# Lab notebook: a nanobody against a BrnT family toxin

The target is a BrnT family toxin from Pseudomonadota.

Target sequence: MTSGRTITFDPAKETANQDKHGVSLSLLGAVLEGETVTREDTRRDYGEARFATYGYVEDRLYVAVWTRRGDILRSISVRKANAREQERYG

Starting nanobody (VHH), the first incumbent, with residues counted sequentially along the chain: EVQLVESGGGLVQAGESLRLSCAASGSLFSALLSGWYRQPPGKQREGVAAITGFSIKMYAESVKGRFAISKANAKNTVYLQMNSLRPEDTAVYYCKVTIRGRSYWGQGTQVTVSS

In silico complex, binder last:
């Protein structure tokens, strides 16, 4: 998937992601280990490229949002895919 | 059932290093994620580092470059090497392992970093 082997995350965003979605930002690592579909998100100017990756972990489809800074990926959010996403990407 | 026991915590001065170990009572070969969380005094538990089954390593931004996670499957052990410790790293550190959809937690080991 990428040349980077290291993923980072902001602890405050990790807490927010767990409160909101019940999922750890570190699950991005597991999402990236399987077959995935990745789309660049260009709908807003985020100041850096933002990507959404869809992939299965233990038979459940997730969507993970991340950015790249050099060889390091930054995990921004992770959640279970909704019904529309399951239909489109599942 | 998997039991996790953390060790290696203690009281150290800022700038020093510690190595935490998390020994599992069962095989970690099939673990989806193995990692470390910490709970600073008066704060919520937060993620520190994680390693996947294919050894993808993940770090909180505040510890990247200072902490290194690893595992030894032959020893059923996950390690956290903590270098250049700072007072804000003071917390109870917990090991967490996820296997086949179940998460297991250790009871924690105290790390205290004085200035």
């Amino acid at each position: 998937m990428t040349s980077g082997r290291t993923i980072t995350f902001d602890p405050a965003k990790e807490t927010a992601n767990q409160d909101k979605h019940g999922v750890s930002l570190s699950l991005l690592g597991a999402v990236l280990e399987g077959e995935t579909v990745t789309r660049e998100d260009t709908r807003r100017d985020y100041g850096e490229a933002r990507f959404a990756t869809y992939g299965y972990v233990e038979d459940r489809l997730y969507v993970a949002v991340w950015t790249r800074r050099g060889d390091i990926l930054r995990s921004i959010s992770v959640r279970k895919a909704n019904a529309r996403e399951q239909e489109r990407y599942g | 059932e998997v039991q996790l026991v953390e060790s290696g915590g203690g009281l150290v001065q800022a700038g020093e290093s510690l190595r935490l170990s998390c020994a599992a009572s069962g095989s970690l070969f099939s673990a989806l994620l193995s990692g470390w969380y910490r709970q600073p005094p008066g704060k919520q538990r937060e993620g520190v580092a994680a390693i996947t089954g294919f050894s993808i390593k993940m770090y909180a931004e505040s510890v990247k470059g200072r902490f290194a996670i690893s595992k030894a499957n032959a020893k059923n052990t996950v390690y956290l090497q903590m270098n250049s410790l700072r007072p804000e790293d003071t917390a109870v550190y917990y090991c967490k392992v996820t296997i086949r959809g179940r998460s297991y937690w250790g009871q924690g080991t105290q790390v205290t970093v004085s200035s």

Every structure and every outcome below is computed rather than measured, so experiments could tell a different story.

## T52S

Thr52 sits in CDR2 of the binder. It packs against the target's Gly29 and Glu33 and also hydrogen-bonds to Glu33. The mutation to serine keeps a hydroxyl but trims away a methyl group.

The variant outperforms the starting design in silico, by a plain margin, and becomes the incumbent. Ser52 keeps the hydrogen bond to the target's Glu33 while the packing on Gly29 and Glu33 drops out of the predicted contacts. A likely reading is that the polar link matters more here than the methyl, and that a smaller side chain is easier to accommodate.

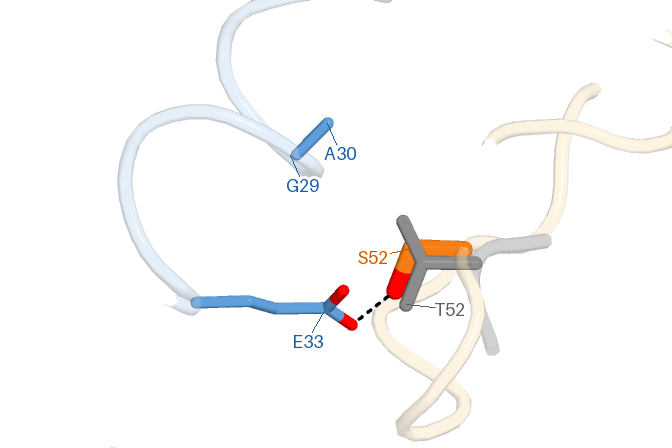
Close-up of T52S, with the old side chain in gray, the new one in orange and the target's Gly29, Ala30 and Glu33 in blue. Dashes in these pictures mark polar contacts in a single prediction; only those that persist from model to model count as bonds in the text.

## G53W

Gly53 is the next CDR2 residue. With no side chain to offer, it only grazes the target's Glu33. The mutation puts a large, uncharged aromatic in its place.

Predicted affinity falls sharply, and the incumbent stays. The model does not settle on a reliable placement for this variant, so Trp53 has no contacts worth reading. One plausible inference is that a bulky side chain without a charge has little to offer beside an acidic residue.

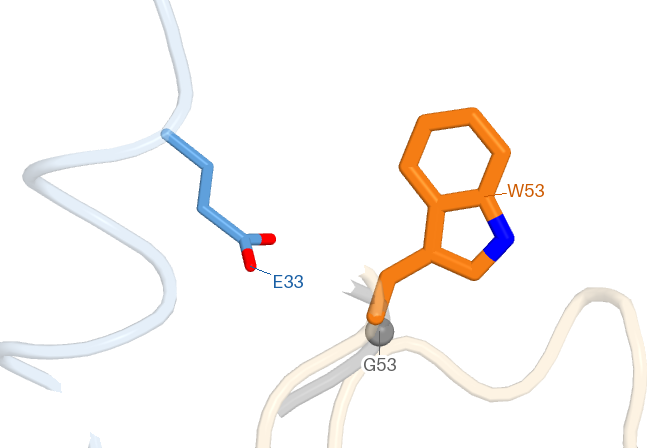
Close-up of G53W, with the target's Glu33.

## S52A

Back at position 52, the incumbent's Ser52 contributes a hydrogen bond to the target's Glu33. Alanine is close to serine in size but has no hydroxyl, so the mutation tests that polar group almost by itself.

The calculation strongly disfavors the change, and Ser52 is retained. No trustworthy pose emerges for the variant. Because so little else differs between the two side chains, the loss probably reflects the missing hydrogen bond to Glu33.

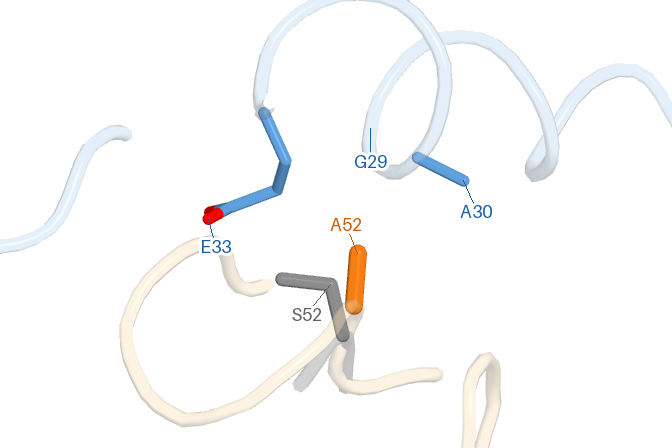
Close-up of S52A, with the target's Gly29, Ala30 and Glu33.

## I99N

Ile99 lies in CDR3, at the margin of the interface, where it makes only slight contact with the target's Glu58. Asparagine replaces a greasy side chain with a polar one.

The variant is predicted to bind about as well as the incumbent, which is kept. Asn99 touches Glu58 as lightly as Ile99 did. A residue with so little contact presumably has little influence, whether it is greasy or polar.

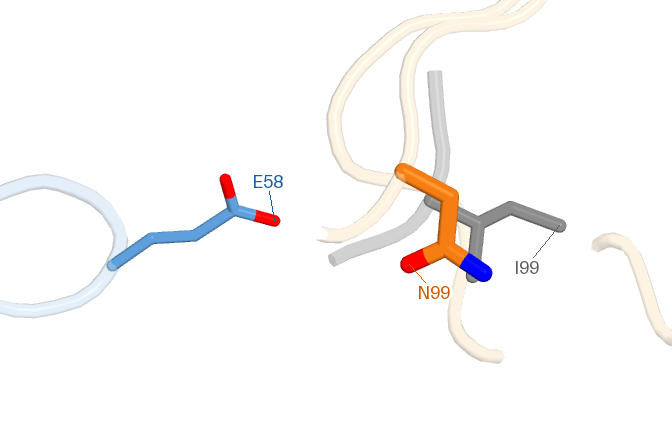
Close-up of I99N, with the target's Glu58.

## I56F/Y59L

Two CDR2 residues change together. Ile56 packs on the target's Ile7, Gly29 and Glu33. Tyr59 packs on the target's Thr6, and its backbone pairs with the backbones of Ile7 and Phe9. The mutations enlarge the first side chain and remove the aromatic ring from the second.

This variant underperforms in silico, by a plain margin, and is not carried forward. Phe56 keeps the old contacts and adds the target's Arg5 and Leu32. Leu59 keeps both backbone pairings but loses Thr6, and the binder's Lys64 loses its packing on Thr6 as well. Ser52 now packs on Gly29, and the backbone of Ser55 gains a hydrogen bond to Glu33. The lost packing around Thr6 may outweigh these gains, but the pair cannot show which mutation is responsible.

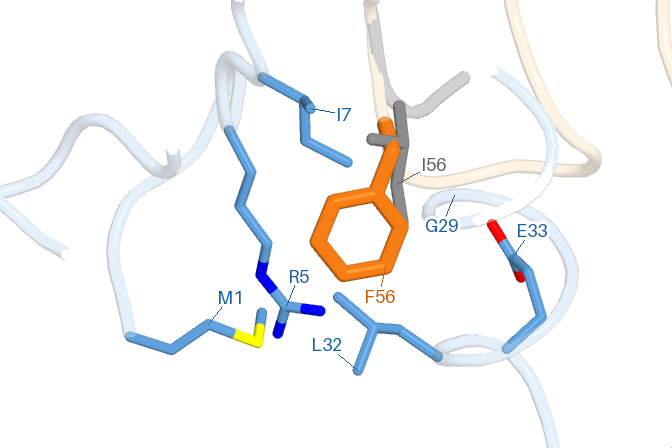
Close-up of I56F, with the target's Met1, Arg5, Ile7, Gly29, Leu32 and Glu33.

## L33F

Leu33, in CDR1, packs on the target's Ser26 and Leu27. Phenylalanine is also hydrophobic, but larger and flat.

A large predicted loss follows, and the incumbent keeps Leu33. The variant yields no dependable pose, so its contacts cannot be compared. Since both side chains are greasy, size or shape is the likelier problem.

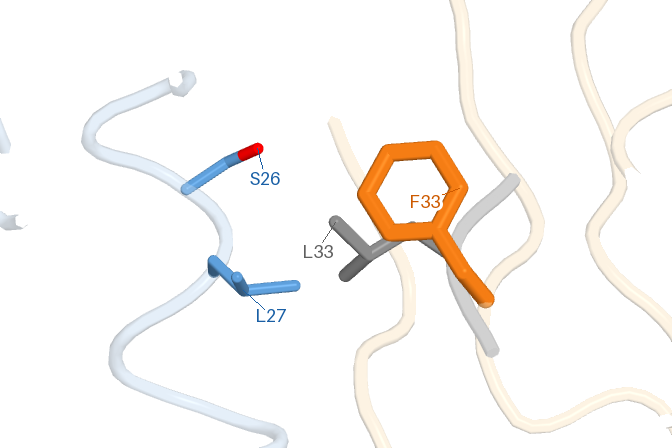
Close-up of L33F, with the target's Ser26 and Leu27.

## K57T

Lys57 belongs to the stretch of CDR2 that runs alongside a target strand. Its listed contacts come from its backbone, which pairs with the backbones of the target's Arg5 and Ile7. Threonine is shorter and carries no charge.

The mutation is expected to hurt, plainly though not drastically, and is dropped. Thr57 retains the pairing with Ile7 but not the one with Arg5. That missing link fits the outcome, although the contacts do not explain why a new side chain should disturb it.

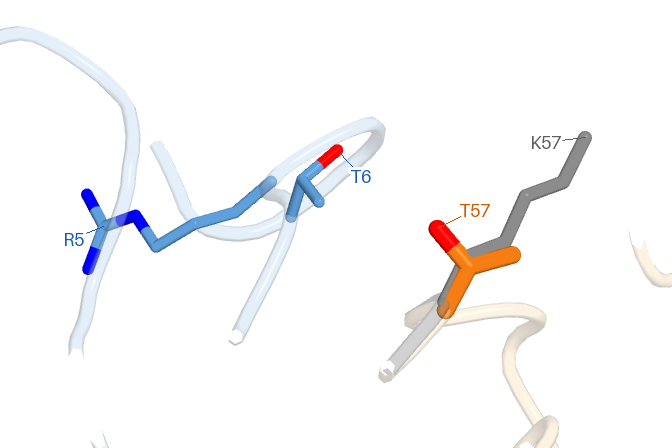
Close-up of K57T, with the target's Arg5 and Thr6.

## G53R

Position 53 is tried again, with Gly53 still only grazing the target's Glu33. This mutation brings in a long side chain with a positive charge.

The calculation favors it by a large margin, and Arg53 enters the incumbent. The contact list hardly changes: Arg53 also touches Glu33 only lightly, and no salt bridge appears. Attraction between opposite charges in the same neighborhood is a reasonable inference, and it would separate arginine from the uncharged tryptophan, but the contacts alone do not account for so large a gain.

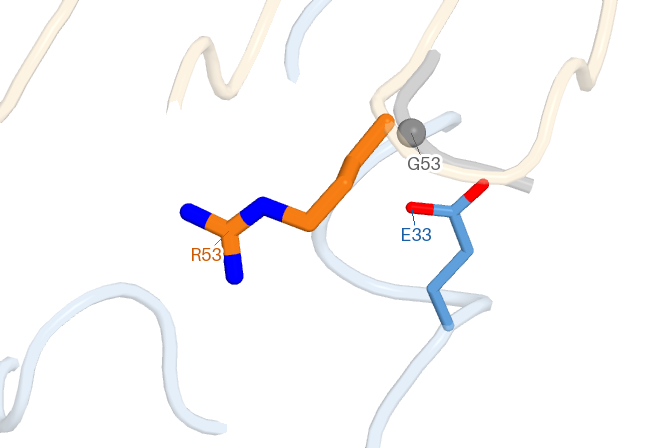
Close-up of G53R, with the target's Glu33.

## I56Y/Y59R

Both CDR2 positions from the earlier pair change again. In the incumbent, Ile56 packs on the target's Thr2, Ile7, Gly29 and Glu33, while Tyr59 packs on Thr6 and pairs through its backbone with Ile7 and Phe9. The mutations place an aromatic with a hydroxyl at 56 and a positive charge at 59.

Predicted affinity drops steeply, so Ile56 and Tyr59 stay. The model finds no convincing pose. Both substitutions alter size and polarity in a closely packed stretch, which may be the trouble, but their separate effects remain unknown.

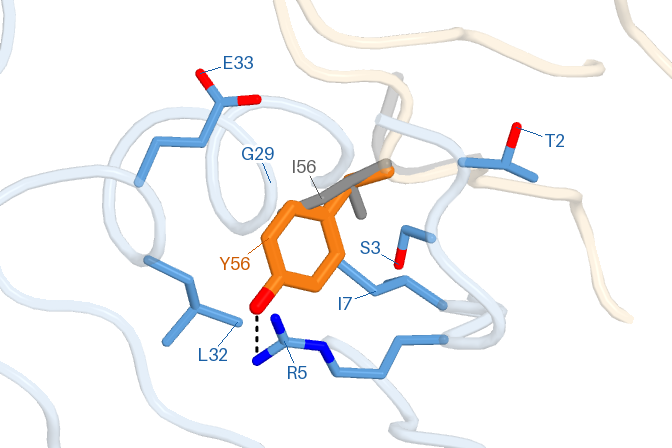
Close-up of I56Y, with the target's Thr2, Ser3, Arg5, Ile7, Gly29, Leu32 and Glu33.

## L33F, with Arg53 in place

The same CDR1 mutation is repeated now that the incumbent carries Arg53. Leu33 still packs on the target's Ser26 and Leu27.

Again the variant is far weaker by prediction, and Leu33 remains. This time the pose can be read: Phe33 holds Ser26 and Leu27 and adds the target's Ala30, while the binder's Tyr37 loses its hydrogen bond to the target's Gln18. The larger ring gains contact yet seems to fit less well overall.

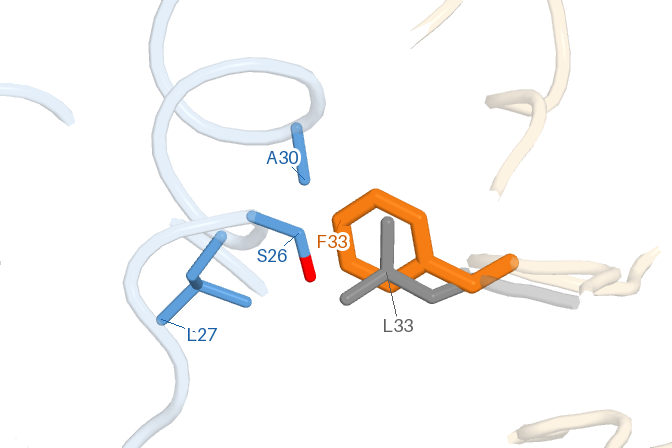
Close-up of L33F, with the target's Ser26, Leu27 and Ala30.

## F54L

Phe54, in CDR2, packs on the target's Glu33 and makes a hydrogen bond to it through its own backbone. Leucine stays hydrophobic but gives up the aromatic ring.

The calculation sees essentially no difference, and the incumbent stands. Leu54 reproduces both contacts, so the ring itself appears unnecessary.

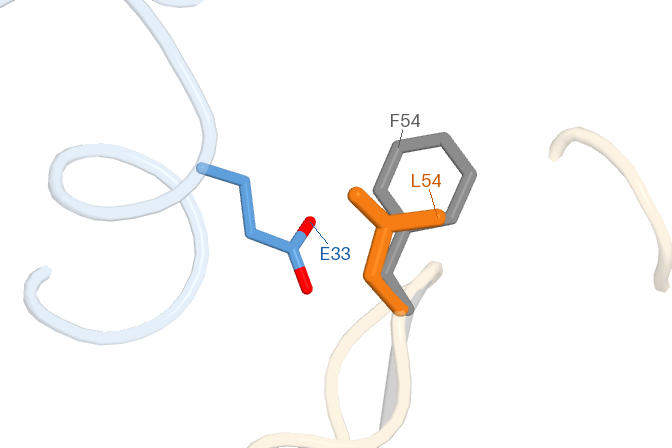
Close-up of F54L, with the target's Glu33.

## F54Y

Here the ring at position 54 stays and gains a hydroxyl. The starting contacts are the same: packing on the target's Glu33 and a hydrogen bond from the binder's backbone.

Predicted binding is again level with the incumbent, which is unchanged. Tyr54 preserves both contacts, and the added hydroxyl brings no new one, which fits the flat result.

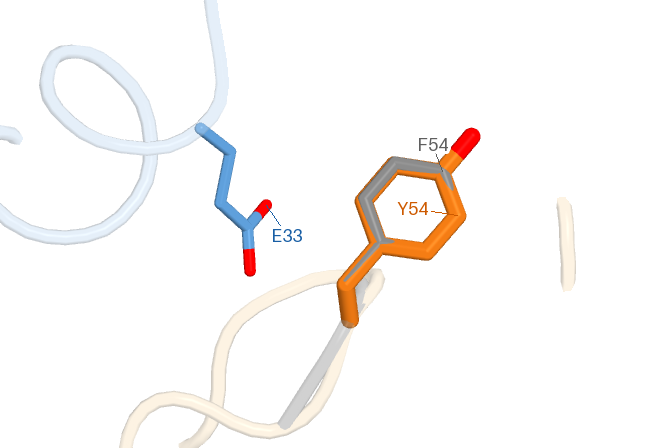
Close-up of F54Y, with the target's Glu33.

## L32I/L33R

Two neighbors in CDR1 change at once. The binder's Leu32 packs on the target's Val57 and Glu58, and Leu33 on Ser26 and Leu27. The first mutation only reshapes a greasy side chain; the second introduces a long, charged one.

The variant fares far worse in silico, and both leucines are kept. No reliable pose is available. A charge placed against the target's Leu27 is a plausible cause, but the variant does not isolate it from L32I.

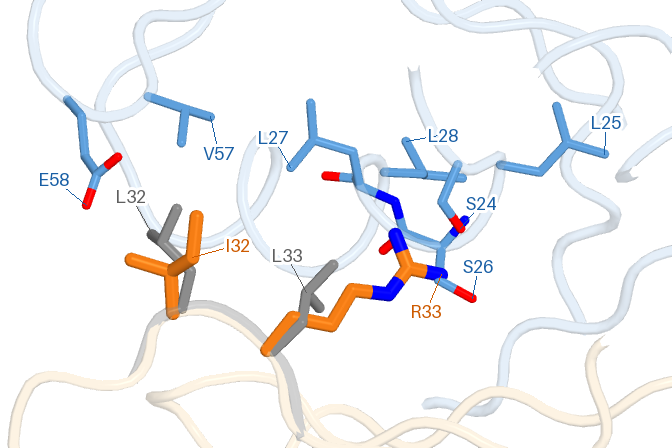
Close-up of L32I and L33R, the variant laid onto the earlier design's pose, with the target's Ser24, Leu25, Ser26, Leu27, Leu28, Val57 and Glu58.

## L32Y/M58A

This variant joins a CDR1 mutation to a CDR2 one. Leu32 packs on the target's Val57 and Glu58; Met58 packs on Ile7, Ser26 and Gly29. One side chain becomes a larger aromatic, and the other shrinks to a methyl.

A plain predicted gain makes this the new incumbent, with both mutations carried forward. Tyr32 keeps its two contacts and adds the target's Leu27 and Ala30. Ala58 holds Ile7 and Ser26, gives up Gly29 and picks up Phe9. Elsewhere, the backbone of Arg53 now hydrogen-bonds to Glu33, while Glu61 no longer packs on the target's Arg74. The broader reach of Tyr32 may help, but credit cannot be divided between the two mutations.

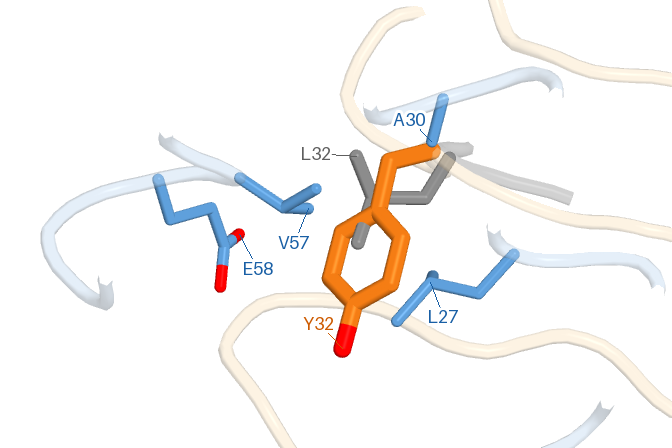
Close-up of L32Y, with the target's Leu27, Ala30, Val57 and Glu58.

## S30L

Ser30, in CDR1, brushes the target's Glu58. The mutation swaps a small polar residue for a larger greasy one.

Predicted affinity holds steady, and Ser30 stays. Leu30 has no lasting contact with the target. Lys64 gains packing on the target's Thr6 and Tyr32 loses Ala30, small shifts that leave the prediction level.

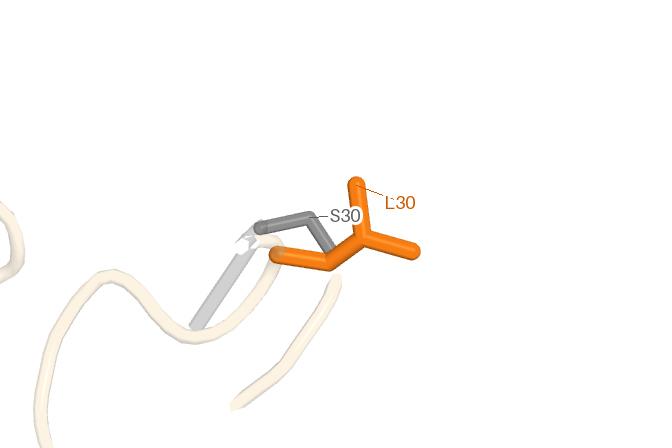
Close-up of S30L, with no target residue near enough to be drawn.

## A50V

Ala50, in CDR2, makes only faint contact with the target's Ser26. Valine is slightly bulkier and equally nonpolar.

The variant is disfavored by the calculation, by a plain margin, and Ala50 remains. Val50 does pack on Ser26, but Leu33 loses that same residue, Tyr37 loses its hydrogen bond to Gln18, and Lys64 trades the target's Ile72 for Thr6. The added bulk probably disturbs neighbors that were already well placed.

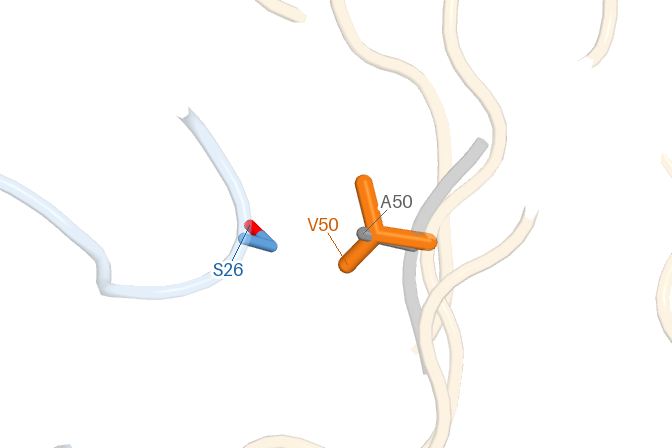
Close-up of A50V, with the target's Ser26.

## S52L

In the incumbent, Ser52 packs on the target's Gly29 and hydrogen-bonds to Glu33. Leucine is larger and has no polar group in its side chain.

A large predicted loss results, and Ser52 is kept. The variant has no dependable pose. As with alanine, the hydrogen bond to Glu33 is no longer possible, and here extra bulk may add to the cost.

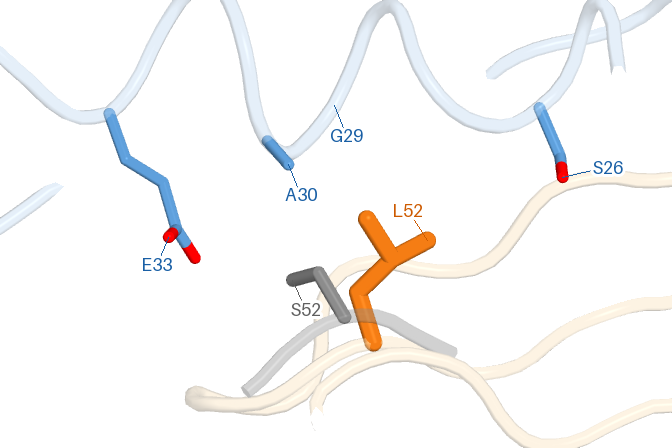
Close-up of S52L, with the target's Ser26, Gly29, Ala30 and Glu33.

## The best design

The best design is the L32Y/M58A variant, which also carries T52S and G53R. It is predicted to be far better than the starting nanobody, with a confidently modelled interface.

Best design sequence: EVQLVESGGGLVQAGESLRLSCAASGSLFSAYLSGWYRQPPGKQREGVAAISRFSIKAYAESVKGRFAISKANAKNTVYLQMNSLRPEDTAVYYCKVTIRGRSYWGQGTQVTVSS

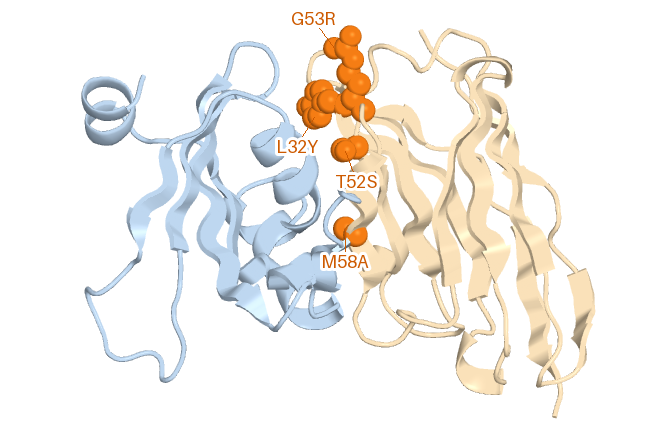
The whole complex, with the target in pale blue, the binder in pale orange and the side chains that differ from the start as orange spheres.

## What this target wants from a binder

The predictions favor a CDR2 that lies along the target's strand at Ile7 and Phe9, joined by backbone hydrogen bonds from binder residues 57, 59 and 61. Lys57 is preferred to threonine. Ile56 and Tyr59 are best kept together, since both double changes lose, though neither position is tested alone.

Near the target's Glu33, position 52 wants a small side chain with a hydroxyl: serine outperforms threonine, while alanine and leucine fail badly. Position 53 favors arginine over glycine and rejects tryptophan, which suggests that charge matters more than bulk. Position 54 accepts phenylalanine, leucine or tyrosine.

In CDR1, position 33 calls for leucine against the target's Ser26 and Leu27; phenylalanine loses twice, and arginine loses alongside L32I. Tyr32 with Ala58 is a favorable pair whose shares are unresolved. Ala50 should stay small.

Positions 30 and 99, at the edge, tolerate change and offer little predicted return. The modelled salt bridge from the binder's Glu61 to the target's Arg74, and the backbone hydrogen bonds from Arg100 and Gly101 to Glu58, look worth preserving, though no variant tests them. Above all, the predictions warn against adding bulk to close-packed positions or removing the polar partner of Glu33.